Interviewer: The surface this nanobody covers, on a protein-tyrosine-phosphatase from Acidiferrobacter, consists of a strand, the loop after it and neighbouring helices.

The target sequence is: MYKRRARLAFASSSPALAERAARIALARGADWVEACSCPAGAVPSACDLLVTLDRAALEACPHLPPGCRHAHWPLSTSPTDADIVSRVDGLVGGMRLLARLDGSEAPGGTCRA

The starting nanobody is: EVQLLESGGGEVQPGGSLRLSCAASGFTFSDSIMSWYRQAPGKQREWVSYIDKDGIIEYAESVKGRFTISRDNAKNTLYLQMSSLRAEDTAVYYCAKSPNPDTIFINNDDGNVWGQGTLVTVKP

The predicted pose of the binder on its target:
Amino acid sequence: MYKRRARLAFASSSPALAERAARIALARGADWVEACSCPAGAVPSACDLLVTLDRAALEACPHLPPGCRHAHWPLSTSPTDADIVSRVDGLVGGMRLLARLDGSEAPGGTCRA
Amino acid sequence: EVQLLESGGGEVQPGGSLRLSCAASGFTFSDSIMSWYRQAPGKQREWVSYIDKDGIIEYAESVKGRFTISRDNAKNTLYLQMSSLRAEDTAVYYCAKSPNPDTIFINNDDGNVWGQGTLVTVKP
Repeated sequence: MYKRRARLAFASSSPALAERAARIALARGADWVEACSCPAGAVPSACDLLVTLDRAALEACPHLPPGCRHAHWPLSTSPTDADIVSRVDGLVGGMRLLARLDGSEAPGGTCRA
Repeated sequence: EVQLLESGGGEVQPGGSLRLSCAASGFTFSDSIMSWYRQAPGKQREWVSYIDKDGIIEYAESVKGRFTISRDNAKNTLYLQMSSLRAEDTAVYYCAKSPNPDTIFINNDDGNVWGQGTLVTVKP
């Protein structure tokens, strides 16, 4: 059986913030996670965890794919990289503890609705 | 040891009001994200509202405008003021502490610390 990486999607009304969060997640946890960014209101069809980064994304959150978890970060309007890194490290650490052998790896991608 | 104790549930007529309380101990309450969830009979537990350490508040769309979350850090107590109650609000209401100060798990709550719940029944 093969371990697959968890598929994270970061959703925000700010594309720059969503891309930044995804980039940091890949940089800090590439062995454990794939990461992409989404507009507010979108989620990829293949997603294990949707992370909403602002109120607009939280309120617009769509019906999630089966098995997809939803986490929310109450971030300031101008979050630092350290704010995002701390939160990413918490997510990646939890995923390392909960690693599953339930499927094949898929290439990372940008989530678009 | 983290402990959460809900109170204030009961029976109410449609259109009525209730105030729920959650007494917290065993952690630094003022540094935590606190949440309310509810579970109707035969349904999955659903997120209702959160309040973070800085007072940032969000509500589920189904309760927005009718419910008000608040916290009293001096008393280590979380509140939910419910008004304009409807039959679909009938549920066991749970107080929850998020596992860390930075992340709320909306539809997967495995990391939360939970109270035992308090029943709210809105009579038809």

How do they meet?

Designer: Numbering runs sequentially along each chain, with no antibody scheme. The binder's CDR3 lies along the strand, where I104 and I106 form backbone hydrogen bonds with target H72 and H70. In CDR2, Y50 hydrogen-bonds to target H72 and E58 pairs with target R55. All structures and binding effects here are computed rather than measured, and may be mistaken.

Interviewer: How do N108→D and G111→Y, together in CDR3, look for binding?

Designer: Promising: predicted binding improves, and this mutant becomes the current lead. N108 rests against target R69, whereas neither new residue makes a steady contact, and binder D102 loses its salt bridge to target R87. An acid near R69 may be favourable, but the contacts don't explain the gain.

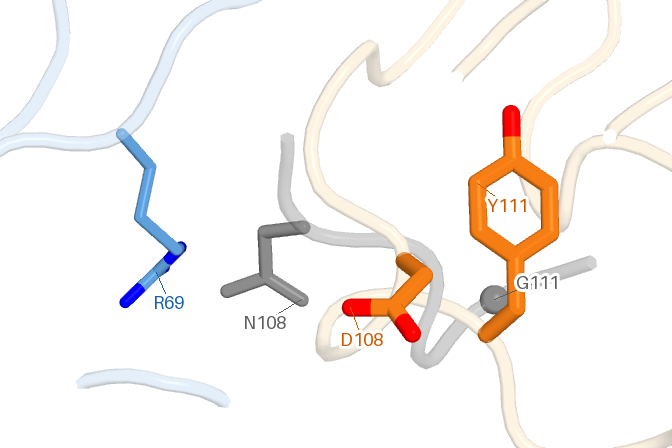
N108→D and G111→Y by target R69, with old side chains gray, new ones orange and target residues blue. Throughout, dashed lines are the polar contacts of just the one model drawn; the description keeps to bonds found in a majority of the models.

Interviewer: Which way does T103→V shift affinity?

Designer: Downward; affinity is expected to drop. In CDR3, T103 both touches and hydrogen-bonds to target W73. Valine has a similar shape and keeps the touch, but lacks the hydroxyl, so the missing bond is the likely cost.

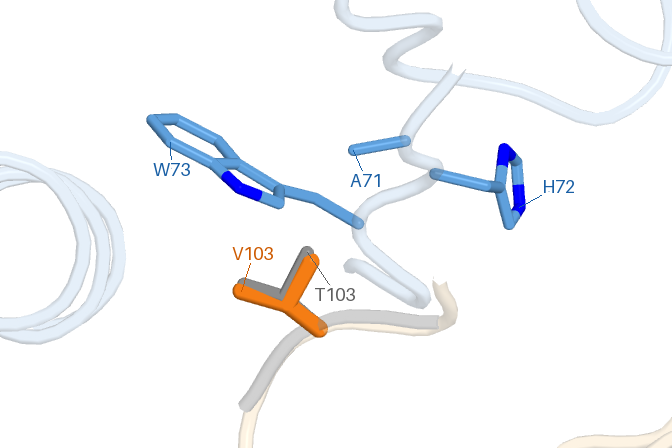
T103→V beside target A71, H72 and W73.

Interviewer: Do I33→V in CDR1 and D52→S in CDR2 strengthen binding?

Designer: Yes, modelled binding strengthens, and both join the current lead. V33 grazes target P74, where I33 had no steady contact, and S52 sits against that proline as D52 did. Binder Y111 also reaches target L98. A small neutral residue may suit the nonpolar ring better than a charge, though the two effects aren't separated.

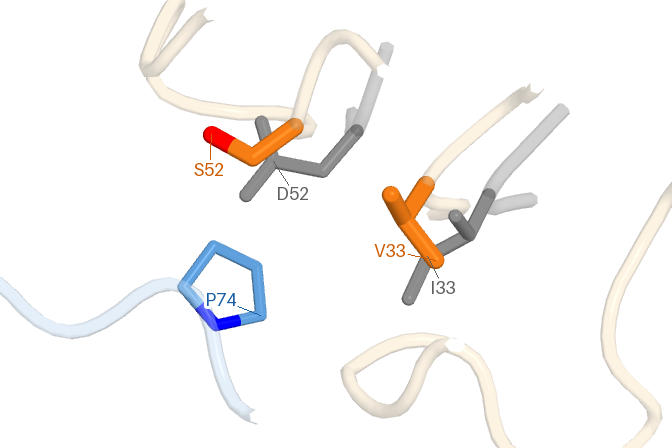
I33→V and D52→S around target P74.

Interviewer: With S52→Y, is binding tightened or loosened?

Designer: Loosened, going by the prediction. Tyrosine keeps the contact with target P74 and adds a hydrogen bond to R87, but binder W47, I106 and Y111 lose contact with target L58, H72 and R69, respectively. The bulky ring may nudge the binder out of its seat.

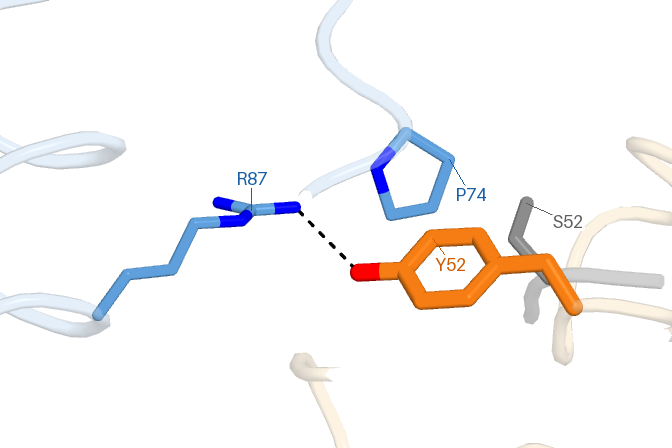
S52→Y with target P74 and R87.

Interviewer: Help me understand how I104→Q affects recognition of the target.

Designer: Predicted recognition suffers greatly. I104 lies against target H72 and P74, and with glutamine no reliable binding arrangement emerges. A polar amide is probably a poor replacement for hydrocarbon against those rings.

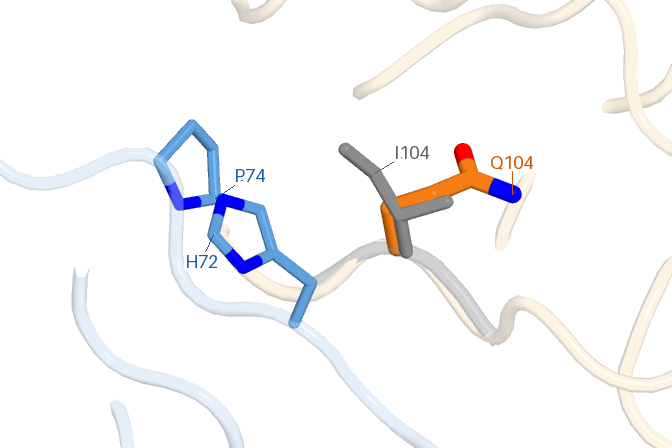
I104→Q near target H72 and P74.

Interviewer: How does I56→M with I104→Y look?

Designer: Very poor; computed binding deteriorates sharply. I56, in CDR2, covers target P74 and L75, while I104 meets H72 and P74. The mutant cannot be placed with confidence. Tyrosine may be too large there, but methionine could share the blame.

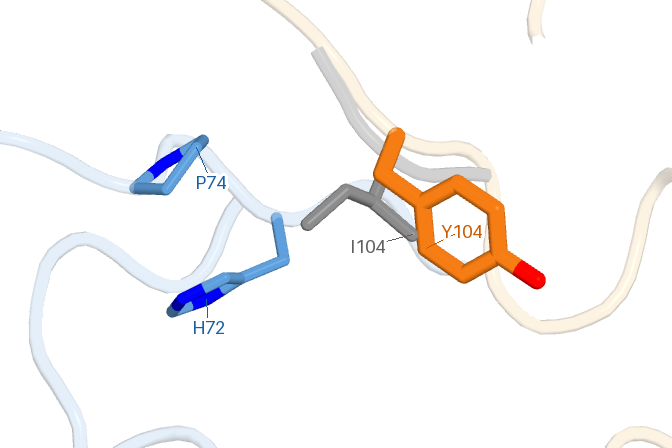
I104→Y near target H72 and P74.

Interviewer: Predict where E58→W with I106→R moves affinity.

Designer: Steeply downward, in the model. Tryptophan spreads over target R55, L58 and E59 but gives up the salt bridge to R55. Arginine keeps the backbone bond to target H70 while losing isoleucine's packing against L58 and H72. Either the lost charge pair or the lost nonpolar fit could account for it.

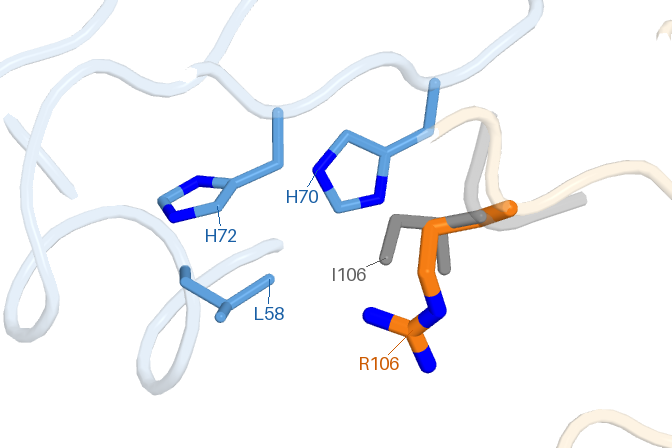
I106→R among target L58, H70 and H72.

Interviewer: Do I56→W and D102→L strengthen binding?

Designer: No, binding is predicted to get much weaker. In the current lead, I56 touches target P74 and L75, and D102 in CDR3 touches target R87. The mutant has no dependable pose. Crowding the loop and removing an acid beside arginine are both plausible causes.

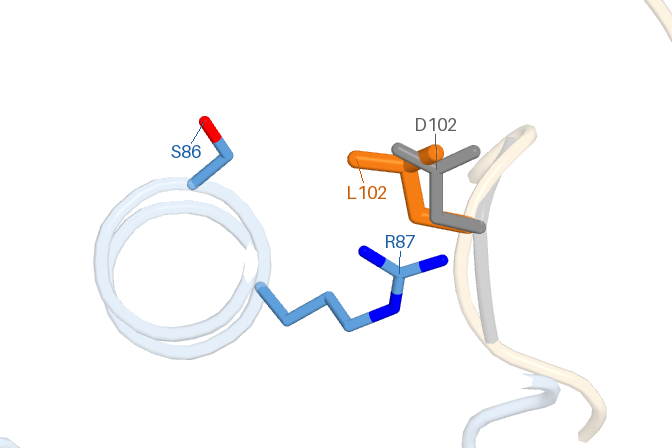
D102→L beside target S86 and R87.

Interviewer: Do the CDR3 substitutions N100→D and Y111→G tighten or loosen the grip?

Designer: They loosen it, by the look of the model. N100's hydrogen bond to the backbone of target G90 gives way to glancing contacts. Glycine also removes Y111's hydrogen bond to target R69 and its packing against R69 and L98. Binder D108 gains contact with R69, apparently too little to compensate.

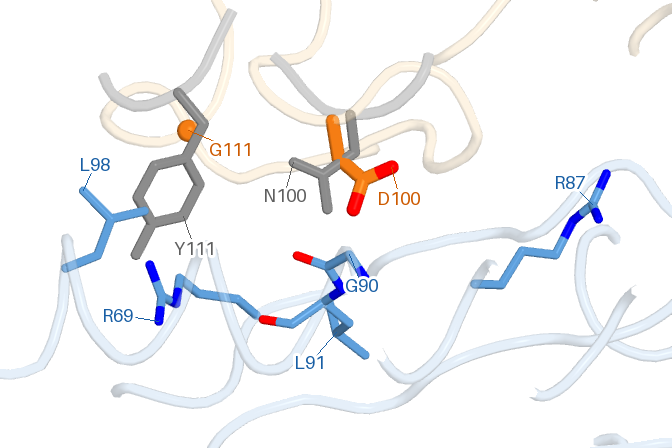
N100→D and Y111→G with target R69, R87, G90, L91 and L98.

Interviewer: I wonder what I104→L does to recognition.

Designer: Predicted recognition improves greatly, and this mutant becomes the current lead. Leucine keeps the backbone bond to target H72 and the packing against H72 and P74. Framework residues W47 and E61 gain contacts with target E59, while binder N100 and N107 lose hydrogen bonds. Leucine branches farther from the backbone and may settle more comfortably, though its unchanged contacts don't explain so large a gain.

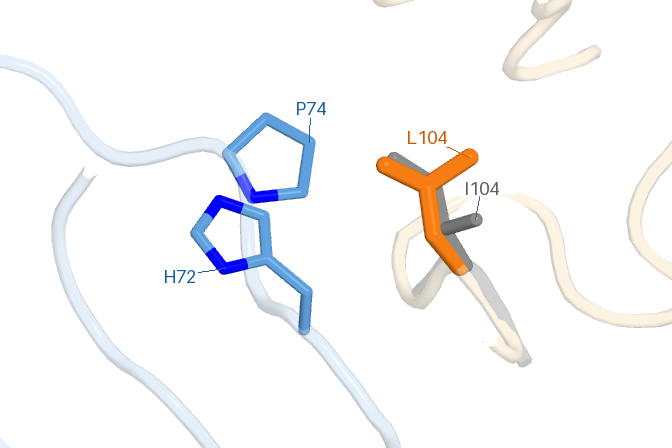
I104→L against target H72 and P74.

Interviewer: What is the outlook for D102→L with F105→M?

Designer: Poor; predicted binding deteriorates severely. These CDR3 residues lie against target R87 and A71, respectively, and the mutant's placement is uncertain. Both mutants containing L102 fare badly, but each carries another substitution, so losing the aromatic ring may matter too.

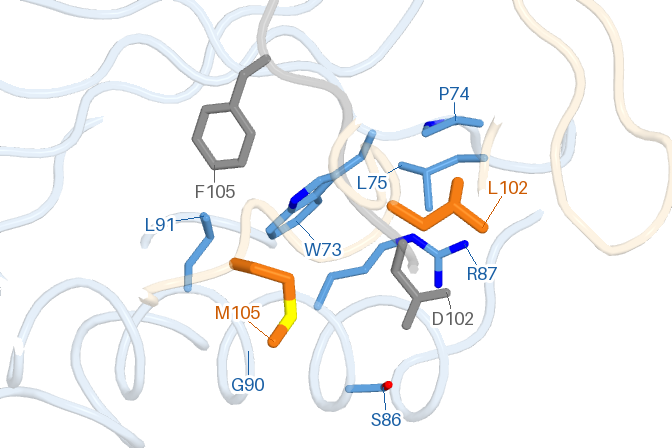
D102→L and F105→M, overlaid on the earlier pose, with target W73, P74, R87 and L91.

Interviewer: In which direction do E58→V and D110→S shift affinity?

Designer: Downward; a large drop is expected. Valine touches target R55, L58 and E59 but cannot replace the salt bridge to R55. In CDR3, serine loses D110's bridge to target R69. Binder K64 and D102 gain bridges elsewhere, seemingly without making up the loss.

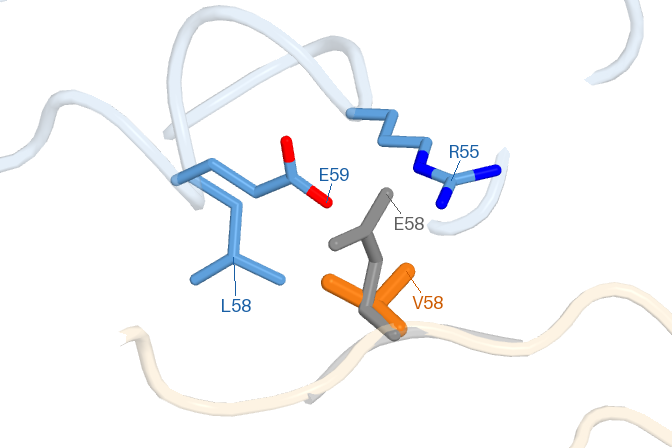
E58→V by target R55, L58 and E59, with the old binder overlaid on the new pose.

Interviewer: Does I56→L with D108→E strengthen binding?

Designer: No, modelled binding gets far weaker. Leucine still touches target P74 and L75, but the salt bridge that D108 makes to target R69 in the current lead disappears. Binder W47 and E61 lose helix contacts too. Both substitutions preserve chemical character, which suggests that length or branching matters.

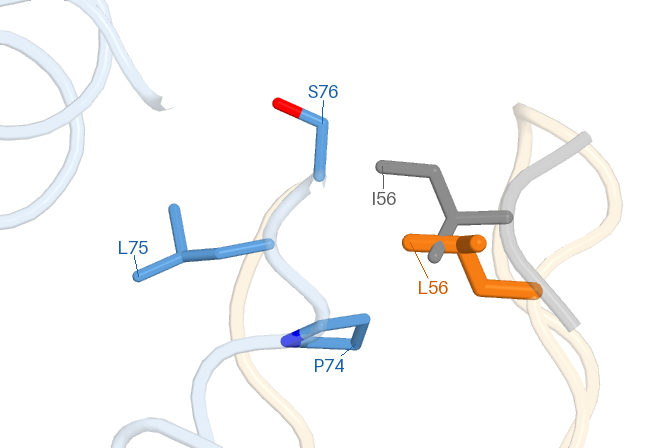
I56→L beside target P74, L75 and S76.

Interviewer: With S52→D and L104→I, is binding tighter or looser?

Designer: Much looser, as computed. S52 and L104 both meet target P74, and restoring the starting residues leaves no convincing pose. The direction fits the earlier gains, but the contacts don't explain the severity, since the starting design docks with both.

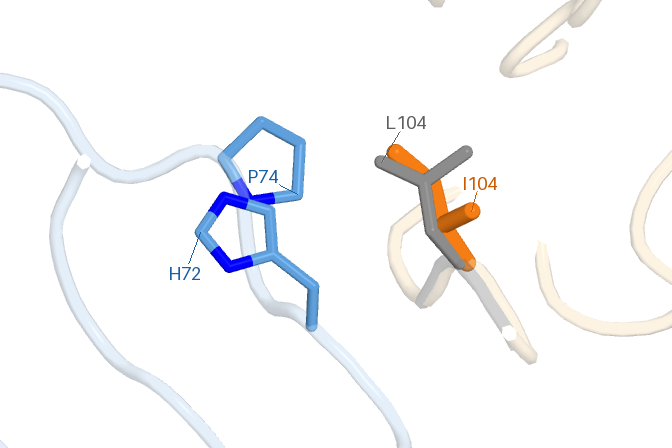
L104→I near target H72 and P74.

Interviewer: How is recognition affected by I56→V with I106→L?

Designer: It suffers badly in the prediction. The shorter valine keeps target P74 but no longer reaches L75. Leucine holds the backbone bond to target H70, yet trades contact with H72 for A71. Being hydrophobic seems insufficient at one or both positions.

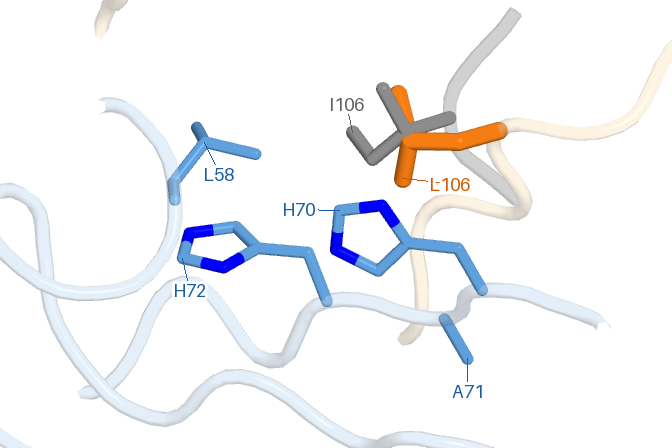
I106→L among target L58, H70, A71 and H72.

Interviewer: How do D102→W and L104→Q look for binding?

Designer: Very poor; expected binding falls steeply. D102's contact with target R87 and L104's with H72 and P74 give way to an uncertain pose. Glutamine at 104 has that effect alone in an earlier lead, so it may suffice here.

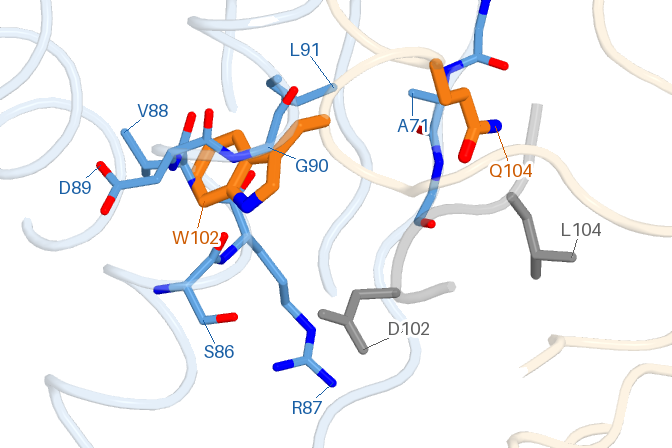
D102→W and L104→Q, overlaid on the earlier pose, with target H70 to H72 and S86 to L91.

Interviewer: Predict the direction for Y59→E in the binder's CDR2.

Designer: Downward; computed affinity drops a long way. The tyrosine only brushes target R55, glutamate makes no lasting contact, and binder L104 slips off target P74. So faint a contact hardly explains the loss; perhaps the tyrosine supports the binder's own structure.

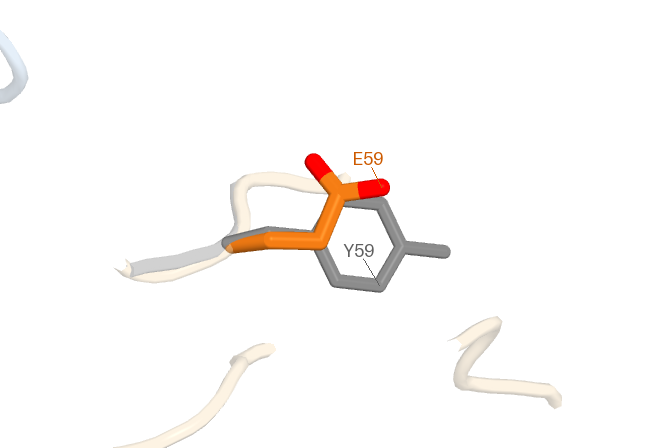
Y59→E, with the old binder overlaid on the new pose and no target residue close enough to draw.

Interviewer: Do N100→T and L104→T strengthen binding?

Designer: No, predicted binding is far weaker, with no trustworthy pose. N100 only skims target G90 in the current lead, whereas L104 sits against H72 and P74. A small polar residue at 104 is the likelier cause, though it isn't isolated.

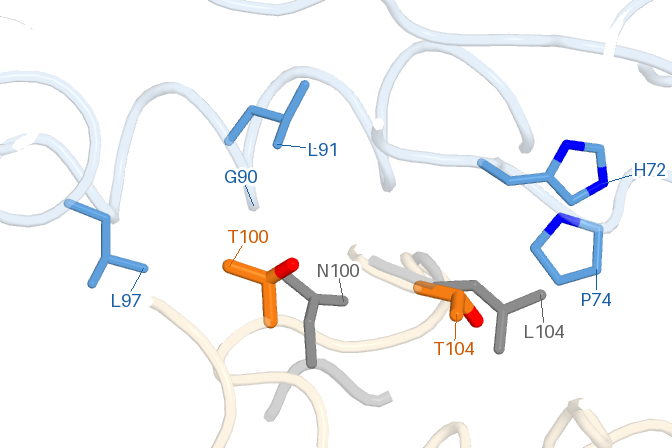
N100→T and L104→T with target H72, P74, G90, L91 and L97.

Interviewer: With I56→W and D102→Q, is binding tightened or loosened?

Designer: Greatly loosened, according to the model. I56 covers target P74 and L75 and D102 meets target R87, but the mutant finds no clear placement. Tryptophan may again crowd the loop, although both mutants carrying it also remove the acid at 102.

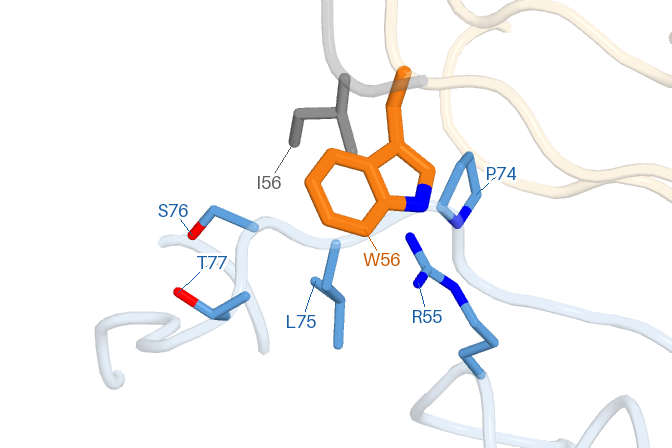
I56→W with target R55 and P74 to T77.

Interviewer: Which design comes out best overall?

Designer: The one carrying I33→V, D52→S, I104→L, N108→D and G111→Y. It has a confidently modelled interface and is predicted to bind far better than the start.

Its sequence is: EVQLLESGGGEVQPGGSLRLSCAASGFTFSDSVMSWYRQAPGKQREWVSYISKDGIIEYAESVKGRFTISRDNAKNTLYLQMSSLRAEDTAVYYCAKSPNPDTLFINDDDYNVWGQGTLVTVKP

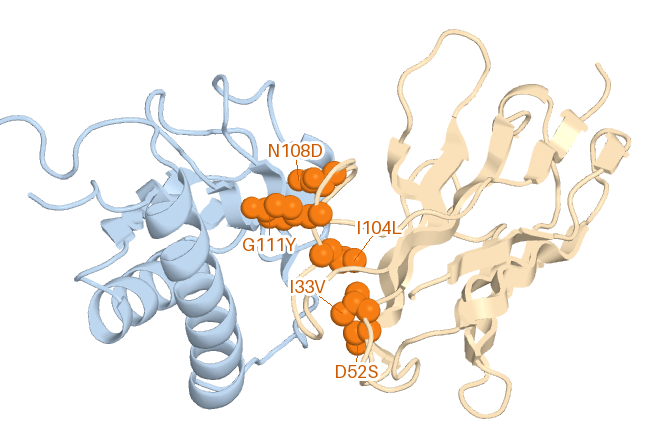
The whole final complex, with the target pale blue, the binder pale orange and side chains that differ from the start as orange spheres.

Interviewer: What does this target want from a binder?

Designer: The predictions favor a CDR3 that pairs its backbone with target H70 and H72. It should offer leucine at 104 against H72 and P74, and threonine's hydroxyl at 103 for W73. Around target P74, they favor a small neutral residue at binder position 52, alongside Y50, which is never varied.

With less certainty, because the evidence comes from paired substitutions, they favor isoleucines at binder positions 56 and 106, tyrosine at 111, and acids facing the target's arginines: E58 for R55, D102 for R87, and D108 and D110 for R69.

They argue against polar residues at binder position 104, bulky rings at 52 and probably 56, and glutamate in place of Y59. Even similar side chains should not be assumed interchangeable against this surface.